# Fitting a nanobody to the glutaredoxin-like protein NrdH

A protein surface that mixes greasy side chains, charges and exposed backbone poses an awkward chemical problem. A binder gains by burying the hydrocarbon, but each polar group it covers loses water and needs a new partner. This site on NrdH, a glutaredoxin-like protein from Bacilli, offered that mixture across a helix, a strand and nearby loops.

Target sequence: MEVIVYSKSGCPECVFTKKFLEEENILYKEKRVDQNKAYLDEVIELGFSSLPVVKIGDQIFSGYQPDKLQTLV

Starting nanobody: QVQLQESGGGLVQAGGSLRLSCTTSGFTSYRAFLSWFRQAPGEEREFVGRINYLGRGIRYADSVKGRFTISRDNAKNTFYLQMNSLKTEDTAVYYCAASDILTDEEYWGQGTQVTVSS

Predicted complex (target, then binder):
């Protein structure tokens, strides 16, 4: 199951999200929207206005949501 | 520098229509979400609707859904709020706003008064 985290620098919820995944030993791909315009466009096309955006297979949500991240544990 | 200016407010009878404009300058549209908010006397500022720079992700507050329409014209750096079937409870100062997902900065216009009389 693929896990993608869209993030930027200066984003506390991005840090919390990545820390949760790393502490639970869950592999993920990080897409830095502040370092690649194509990733920024992906987030906007998905309909999100804030970071982080987390994609877990077909499920997509924004913000630090440990209840949803827990489904990977 | 980012600047937003609303126009098109005024007095209108209930059941009528009004179109507000927001002219934007000083930022690229691909980094901004453009929103309308309103504030009635003694109330908190209320979200009305939003559009992203790609012309997608249009959202409306439930209280205006079906009556208000947001659109934009990137060639004129302008976005619009078309308000139909106006009610007295739509009376408020209407603000356009922009936000930048990368910087989290918010930019606001000065507001335009809309007054709906019965």
């Amino acid at each position: 199951m693929e896990v993608i985290v869209y993030s930027k620098s200066g984003c506390p919820e991005c840090v919390f999200t990545k820390k949760f995944l790393e502490e639970e030993n869950i592999l993920y791909k990080e897409k830095r929207v502040d370092q690649n315009k194509a990733y920024l466009d992906e987030v906007i096309e998905l309909g999100f206005s804030s970071l982080p955006v987390v994609k877990i297979g077909d499920q997509i949500f924004s913000g630090y949501q440990p209840d949803k991240l827990q489904t990977l544990v | 520098q980012v600047q937003l200016q609303e126009s098109g407010g005024g007095l209108v009878q209930a059941g009528g229509s009004l179109r507000l404009s927001c002219t934007t300058s000083g930022f690229t549209s691909y980094r901004a979400f453009l929103s309308w908010f309103r504030q009635a006397p003694g109330e908190e500022r209320e979200f009305v609707g939003r559009i992203n720079y790609l012309g997608r992700g249009i959202r409306y507050a439930d209280s205006v859904k079906g009556r208000f329409t947001i659109s934009r014209d990137n060639a004129k750096n302008t976005f619009y709020l078309q308000m139909n079937s106006l009610k007295t409870e739509d009376t408020a100062v209407y603000y356009c706003a922009a936000s930048d997902i990368l910087t989290d900065e918010e930019y606001w216009g000065q507001g335009t008064q809309v007054t709906v009389s019965s």

Every structure and reported effect came from a computer prediction of the interface, not from measurement. Each variant was made from the best design so far, called the current lead. Residues are numbered sequentially along each chain rather than by an antibody scheme, and all substitutions were in the nanobody's binding loops, CDR1 to CDR3.

## G57→K

The starting nanobody had no reliable placement on NrdH, so G57 in CDR2 had no assignable contacts. Replacing it with lysine was predicted to destabilize the complex. The variant's placement was also uncertain, leaving no structural explanation.

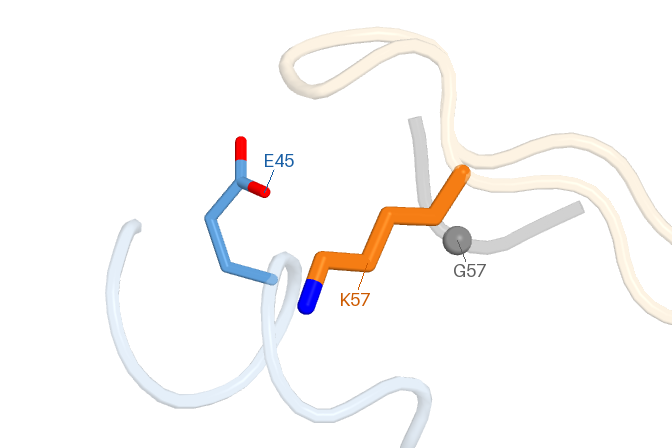
G57→K near target E45, with the old binder laid onto the new pose, the old residue in gray, the new one in orange and the target in blue. Each close-up shows one of several predicted models, with close polar atoms joined by dashes; only those that persist from model to model count as bonds in the text.

## F33→Y, N52→Q and L102→I

This variant made a conservative substitution in each loop: F33→Y in CDR1, N52→Q in CDR2 and L102→I in CDR3, all still without known partners. The modelled interaction got weaker, and no dependable binding mode emerged to show why.

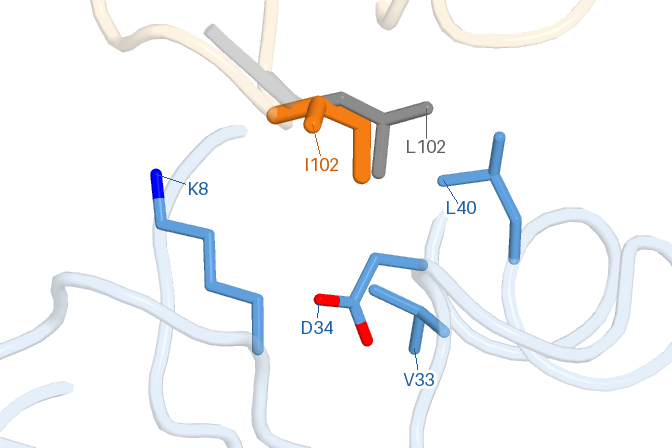
L102→I beside target K8, V33, D34 and L40.

## F33→W, R56→T and R59→Q

Again on the starting design, F33→W enlarged a ring in CDR1, while R56→T and R59→Q removed positive charges from CDR2. Together they were predicted to stabilize the complex, and the variant became the current lead.

A defined interface appeared. W33 lay against target I44, G47, F48 and S49 and hydrogen-bonded to the F48 backbone. T56 touched and hydrogen-bonded to target E45, while Q59 grazed target G47. Tryptophan offers a broad face and a ring NH that phenylalanine lacks, a plausible match for exposed backbone, though the arginine replacements may also have contributed.

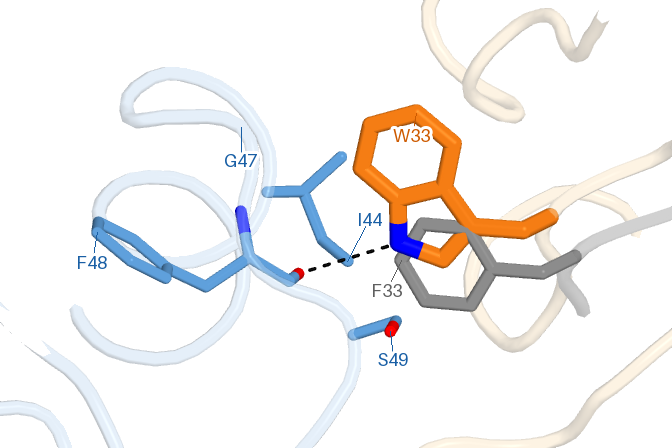
F33→W with target I44, G47, F48 and S49.

## W33→E and I101→L

W33→E put an acid in place of the ring against target F48. I101→L reshaped a CDR3 residue that nestled among target L40, I44, S49 and L51, its backbone hydrogen-bonded to target K8. The modelled interaction became much weaker, and the nanobody lost its clear placement. Burying a charge near backbone carbonyls was a likely cost, although the leucine could have added to it.

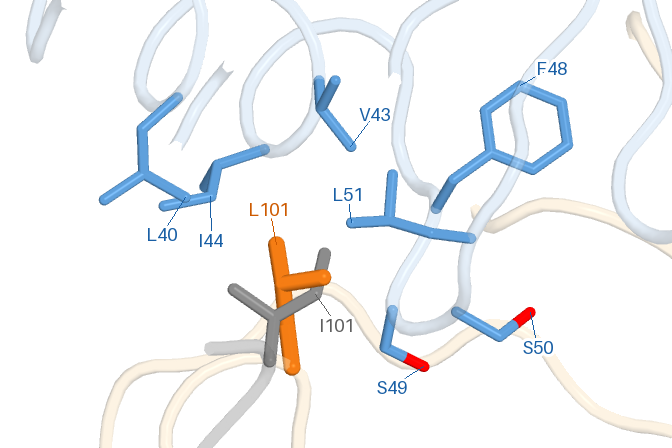
I101→L among target residues including L40, I44, S49 and L51.

## Y53→R and L102→F

Y53 in CDR2, here changed to arginine, had hydrogen-bonded to target D41 and touched I44. L102, changed to phenylalanine, had rested on target V33, D34 and L40, with a backbone hydrogen bond to K8. The pair was predicted to destabilize the complex severely. No trustworthy pose remained, perhaps because the new ring was too bulky or because arginine replaced tyrosine poorly.

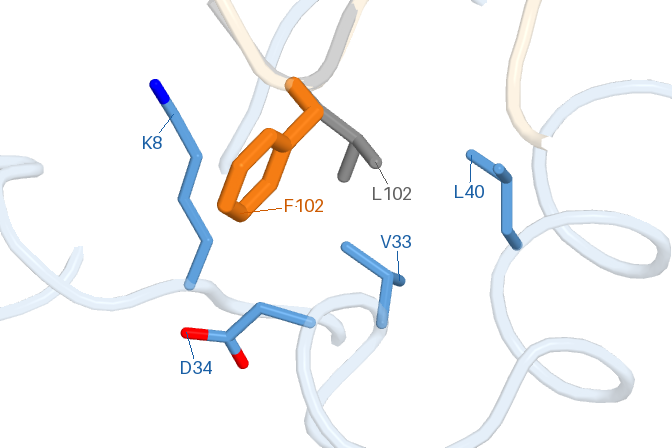
L102→F beside target K8, V33, D34 and L40.

## I101→F

I101→F alone put an aromatic ring where isoleucine had met target L40, I44, S49 and L51. The modelled interaction weakened and its geometry became uncertain. Both side chains are hydrophobic, so size or shape probably made the difference.

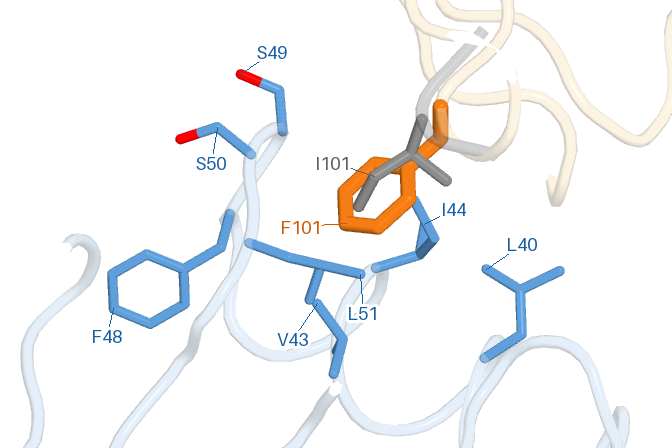
I101→F among target residues including L40, V43, I44 and L51.

## R31→S and N52→S

Serine replaced both R31 in CDR1, which had no consistent partner, and N52, which touched target I44. The modelled interaction grew stronger, making this variant the current lead.

S31 now touched target L40, S52 stayed against I44, and Q59 settled onto target G47. Meanwhile, binder Y53 lost its contacts with target D41 and I44, and binder L54 left target E45. Smaller side chains may have let the loops reseat, but neither substitution could be credited alone.

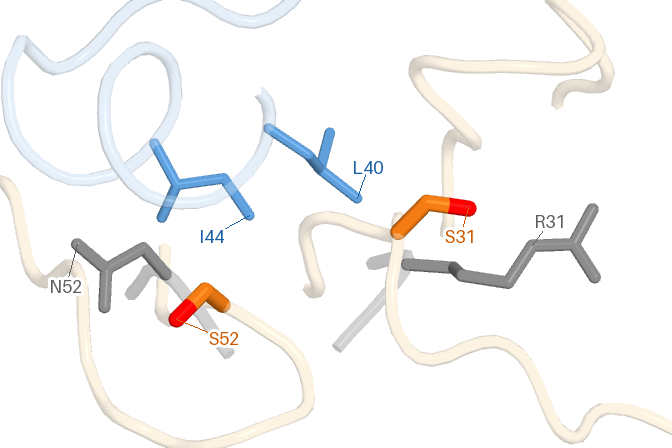
N52→S and R31→S with target L40 and I44.

## Y30→L, R50→H and L102→Q

Y30→L removed a CDR1 ring that lay on target K37 and L40. R50→H shortened a CDR2 residue that hydrogen-bonded to target S49 and the G47 backbone. L102→Q made the side chain on target V33, D34 and L40 polar. A large destabilization was predicted, with no reliable pose. Lost reach at position 50 and poorer hydrophobic packing at the others were all plausible causes.

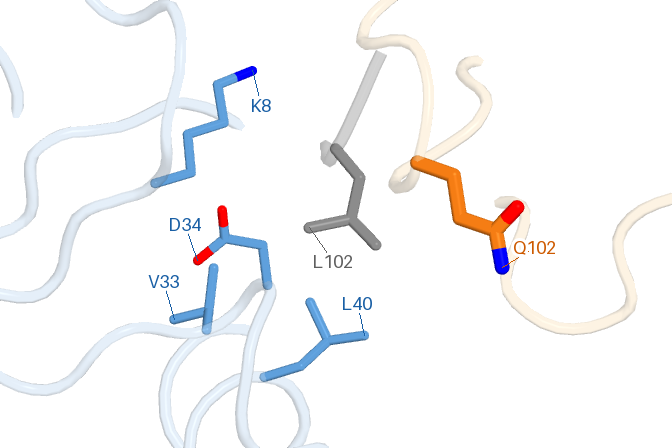
L102→Q near target K8, V33, D34 and L40, with the variant laid onto the earlier design's pose.

## Y30→F and G57→D

Y30→F took the hydroxyl off the ring beside target K37 and L40, and G57→D added an acid where glycine had skimmed target I44. The modelled interaction was far weaker, and the nanobody could not be placed with confidence. Aspartate may have repelled nearby target E45, though a role for the missing hydroxyl could not be excluded.

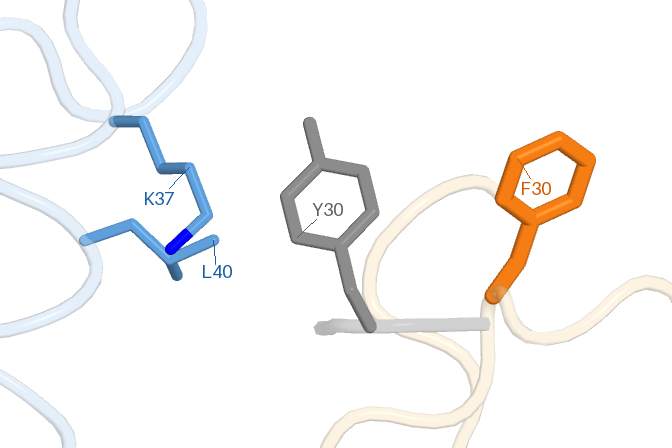
Y30→F near target K37 and L40, with the variant laid onto the earlier design's pose.

## L102→M

Methionine replaced the branched leucine that covered target V33, D34 and L40. This substitution was predicted to destabilize the complex. M102 kept the backbone hydrogen bond to target K8 and still touched V33 and D34, but no longer met L40. Leucine's forked tip probably bridged the target's loop and helix better than an unbranched chain.

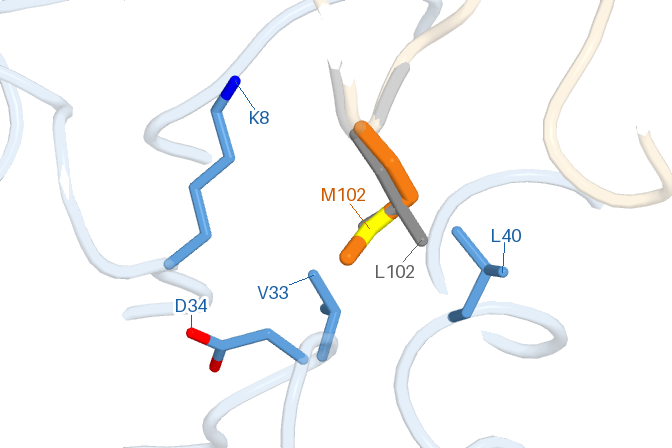
L102→M beside target K8, V33, D34 and L40.

## W33→Y, S52→Y and I101→S

These substitutions surrounded target I44, which W33, S52 and I101 all touched. Tyrosine replaced the first two, and serine the last. The modelled interaction weakened sharply, leaving no clear binding mode. Serine probably left the hydrophobic patch underfilled, while the tyrosines may have crowded position 52 or missed the hydrogen bond from position 33 to target F48.

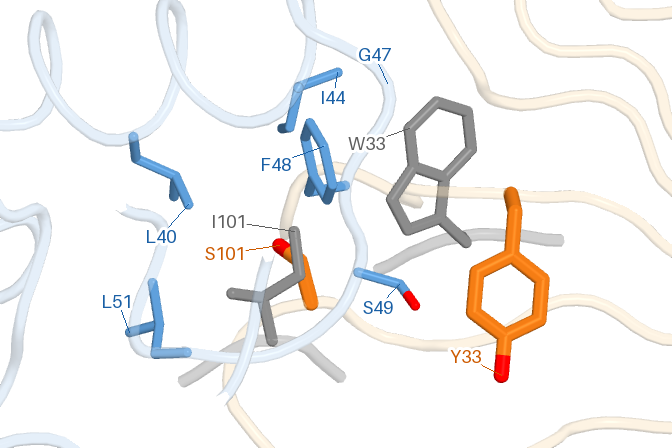
I101→S and W33→Y with target L40, I44, G47, F48, S49 and L51.

## S52→Y and I101→L

S52→Y enlarged the small residue on target I44, and I101→L moved the branch point of the side chain among target L40, I44, S49 and L51. The combination was predicted to destabilize the complex greatly.

Y52 still touched target I44. L101 kept its other contacts but exchanged target I44 for S50. Elsewhere, binder Y30 lost target K37, and binder R50 lost its hydrogen bond to the target G47 backbone. These wider losses suggested that the nanobody had shifted, possibly to accommodate the tyrosine.

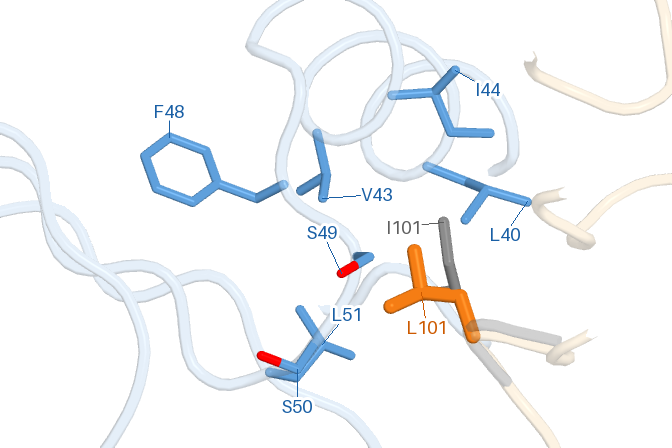
I101→L among target residues including L40, I44, S49, S50 and L51.

## W33→I, R50→Y and D104→S

W33→I and R50→Y replaced side chains that hydrogen-bonded to the target loop from G47 to S49. D104→S removed a CDR3 acid that formed a salt bridge with target K8. The result was a much weaker modelled interaction with no dependable pose. Losing several polar anchors at once probably explained it, but their shares could not be separated.

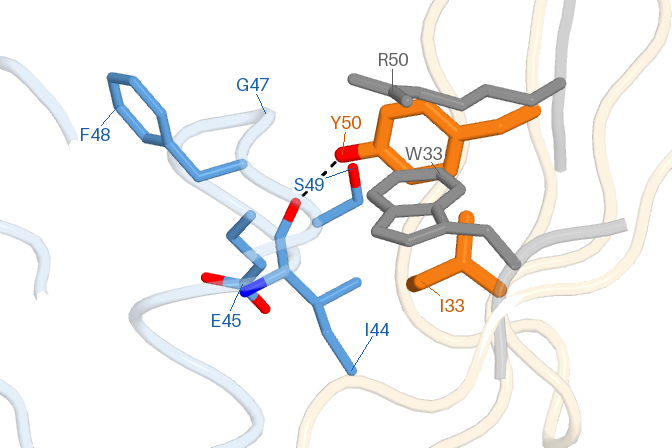
W33→I and R50→Y with target I44, E45, G47, F48 and S49.

## G57→K

In the current lead, G57 made only glancing contact with target I44. Lysine here was predicted to stabilize the complex greatly, and the substitution was carried forward.

K57 lay along target E45 and hydrogen-bonded to its backbone, while binder W33 regained packing against target F48. Lysine's length and positive charge likely suited this acidic helix end, although no salt bridge appeared. The same substitution had weakened the starting design's modelled interaction, so its benefit apparently depended on the intervening changes positioning the loop.

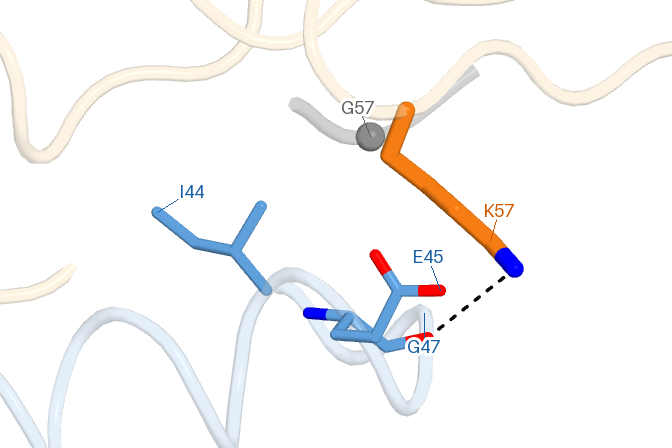
G57→K near target I44, E45 and G47.

## W33→S

W33→S removed the ring that spanned target I44, G47, F48 and S49 and hydrogen-bonded to the F48 backbone. The modelled interaction became far weaker, and the placement turned unreliable. This substitution isolated the tryptophan's importance: serine can donate a hydrogen bond too, but presumably lacked the reach and surface.

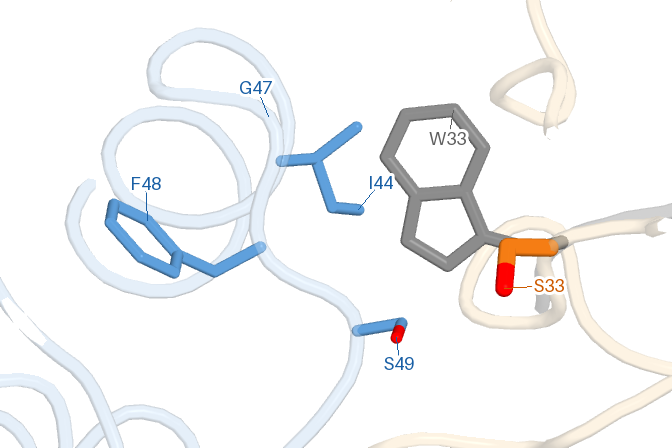
W33→S with target I44, G47, F48 and S49.

## K57→A

K57→A trimmed the lysine on target E45 to a methyl group. The change was predicted to destabilize the complex. A57 touched target I44, but neither the packing nor the hydrogen bond with E45 survived, suggesting that lysine did more than simply displace a flexible glycine.

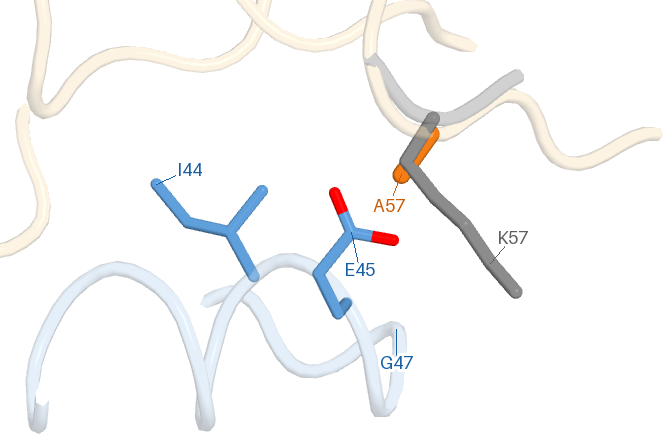
K57→A near target I44, E45 and G47.

## W33→F, Q59→L and I101→Q

W33→F removed the donor to the target F48 backbone. Q59→L replaced an amide residue that by now both touched target G47 and hydrogen-bonded to its backbone. I101→Q brought a polar group among target L40, I44 and L51. Severe destabilization was predicted, without a credible pose. The variant probably had its polarity misplaced, with hydrocarbon facing backbone and an amide facing hydrocarbon.

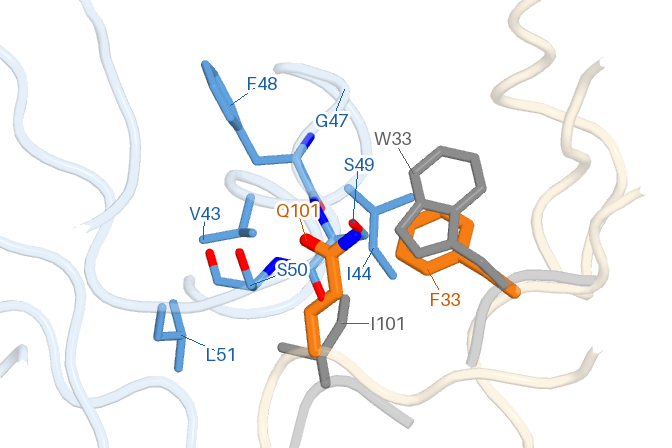
I101→Q and W33→F near target residues including I44, G47, F48 and L51, with the variant laid onto the earlier design's pose.

## K57→V and I101→L

Valine replaced the lysine bonded to the target E45 backbone, and leucine replaced the isoleucine against target L40, I44, S49 and L51. The modelled interaction got weaker. V57 touched target I44 and E45 without the hydrogen bond, while L101 gained target V43 and S50 but lost I44. Either loss could have been responsible.

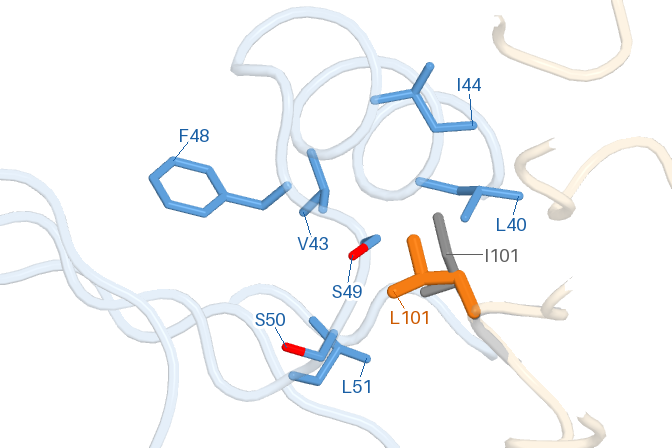
I101→L among target residues including L40, V43, I44, S50 and L51.

## The final design

The best design overall carried R31→S, F33→W, N52→S, R56→T, G57→K and R59→Q. Its modelled interaction was far stronger than that of the start, and its interface was predicted with confidence.

Final nanobody: QVQLQESGGGLVQAGGSLRLSCTTSGFTSYSAWLSWFRQAPGEEREFVGRISYLGTKIQYADSVKGRFTISRDNAKNTFYLQMNSLKTEDTAVYYCAASDILTDEEYWGQGTQVTVSS

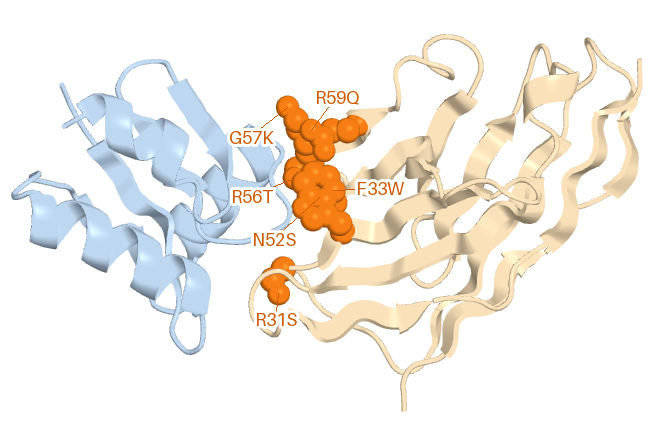
The whole final complex, with the target in pale blue, the binder in pale orange and side chains that differ from the start as orange spheres.

## What NrdH wants from a binder

The predictions favored branched aliphatic side chains over the target's hydrophobic patch, with binder I101 against target L40, I44 and L51, and binder L102 bridging target V33 and L40. The backbone of both residues hydrogen-bonded to target K8, which also paired with the acidic binder D104. Binder Y30 and S31 added cover for target L40.

Along the target stretch from E45 to S49, they favored hydrogen-bond donors able to reach backbone. Tryptophan at binder position 33 and lysine at 57 had the clearest support, from single substitutions. Binder R50 and Q59 fitted the same pattern, but like Y30, D104 and the small serines at 31 and 52, they were only tested in combinations.

The predictions argued against shrinking W33 or K57, putting phenylalanine at 101 or using methionine at 102. Less directly, they disfavored leucine at 101, polar residues at 101 or 102, bulk at 52 and an acid at 57.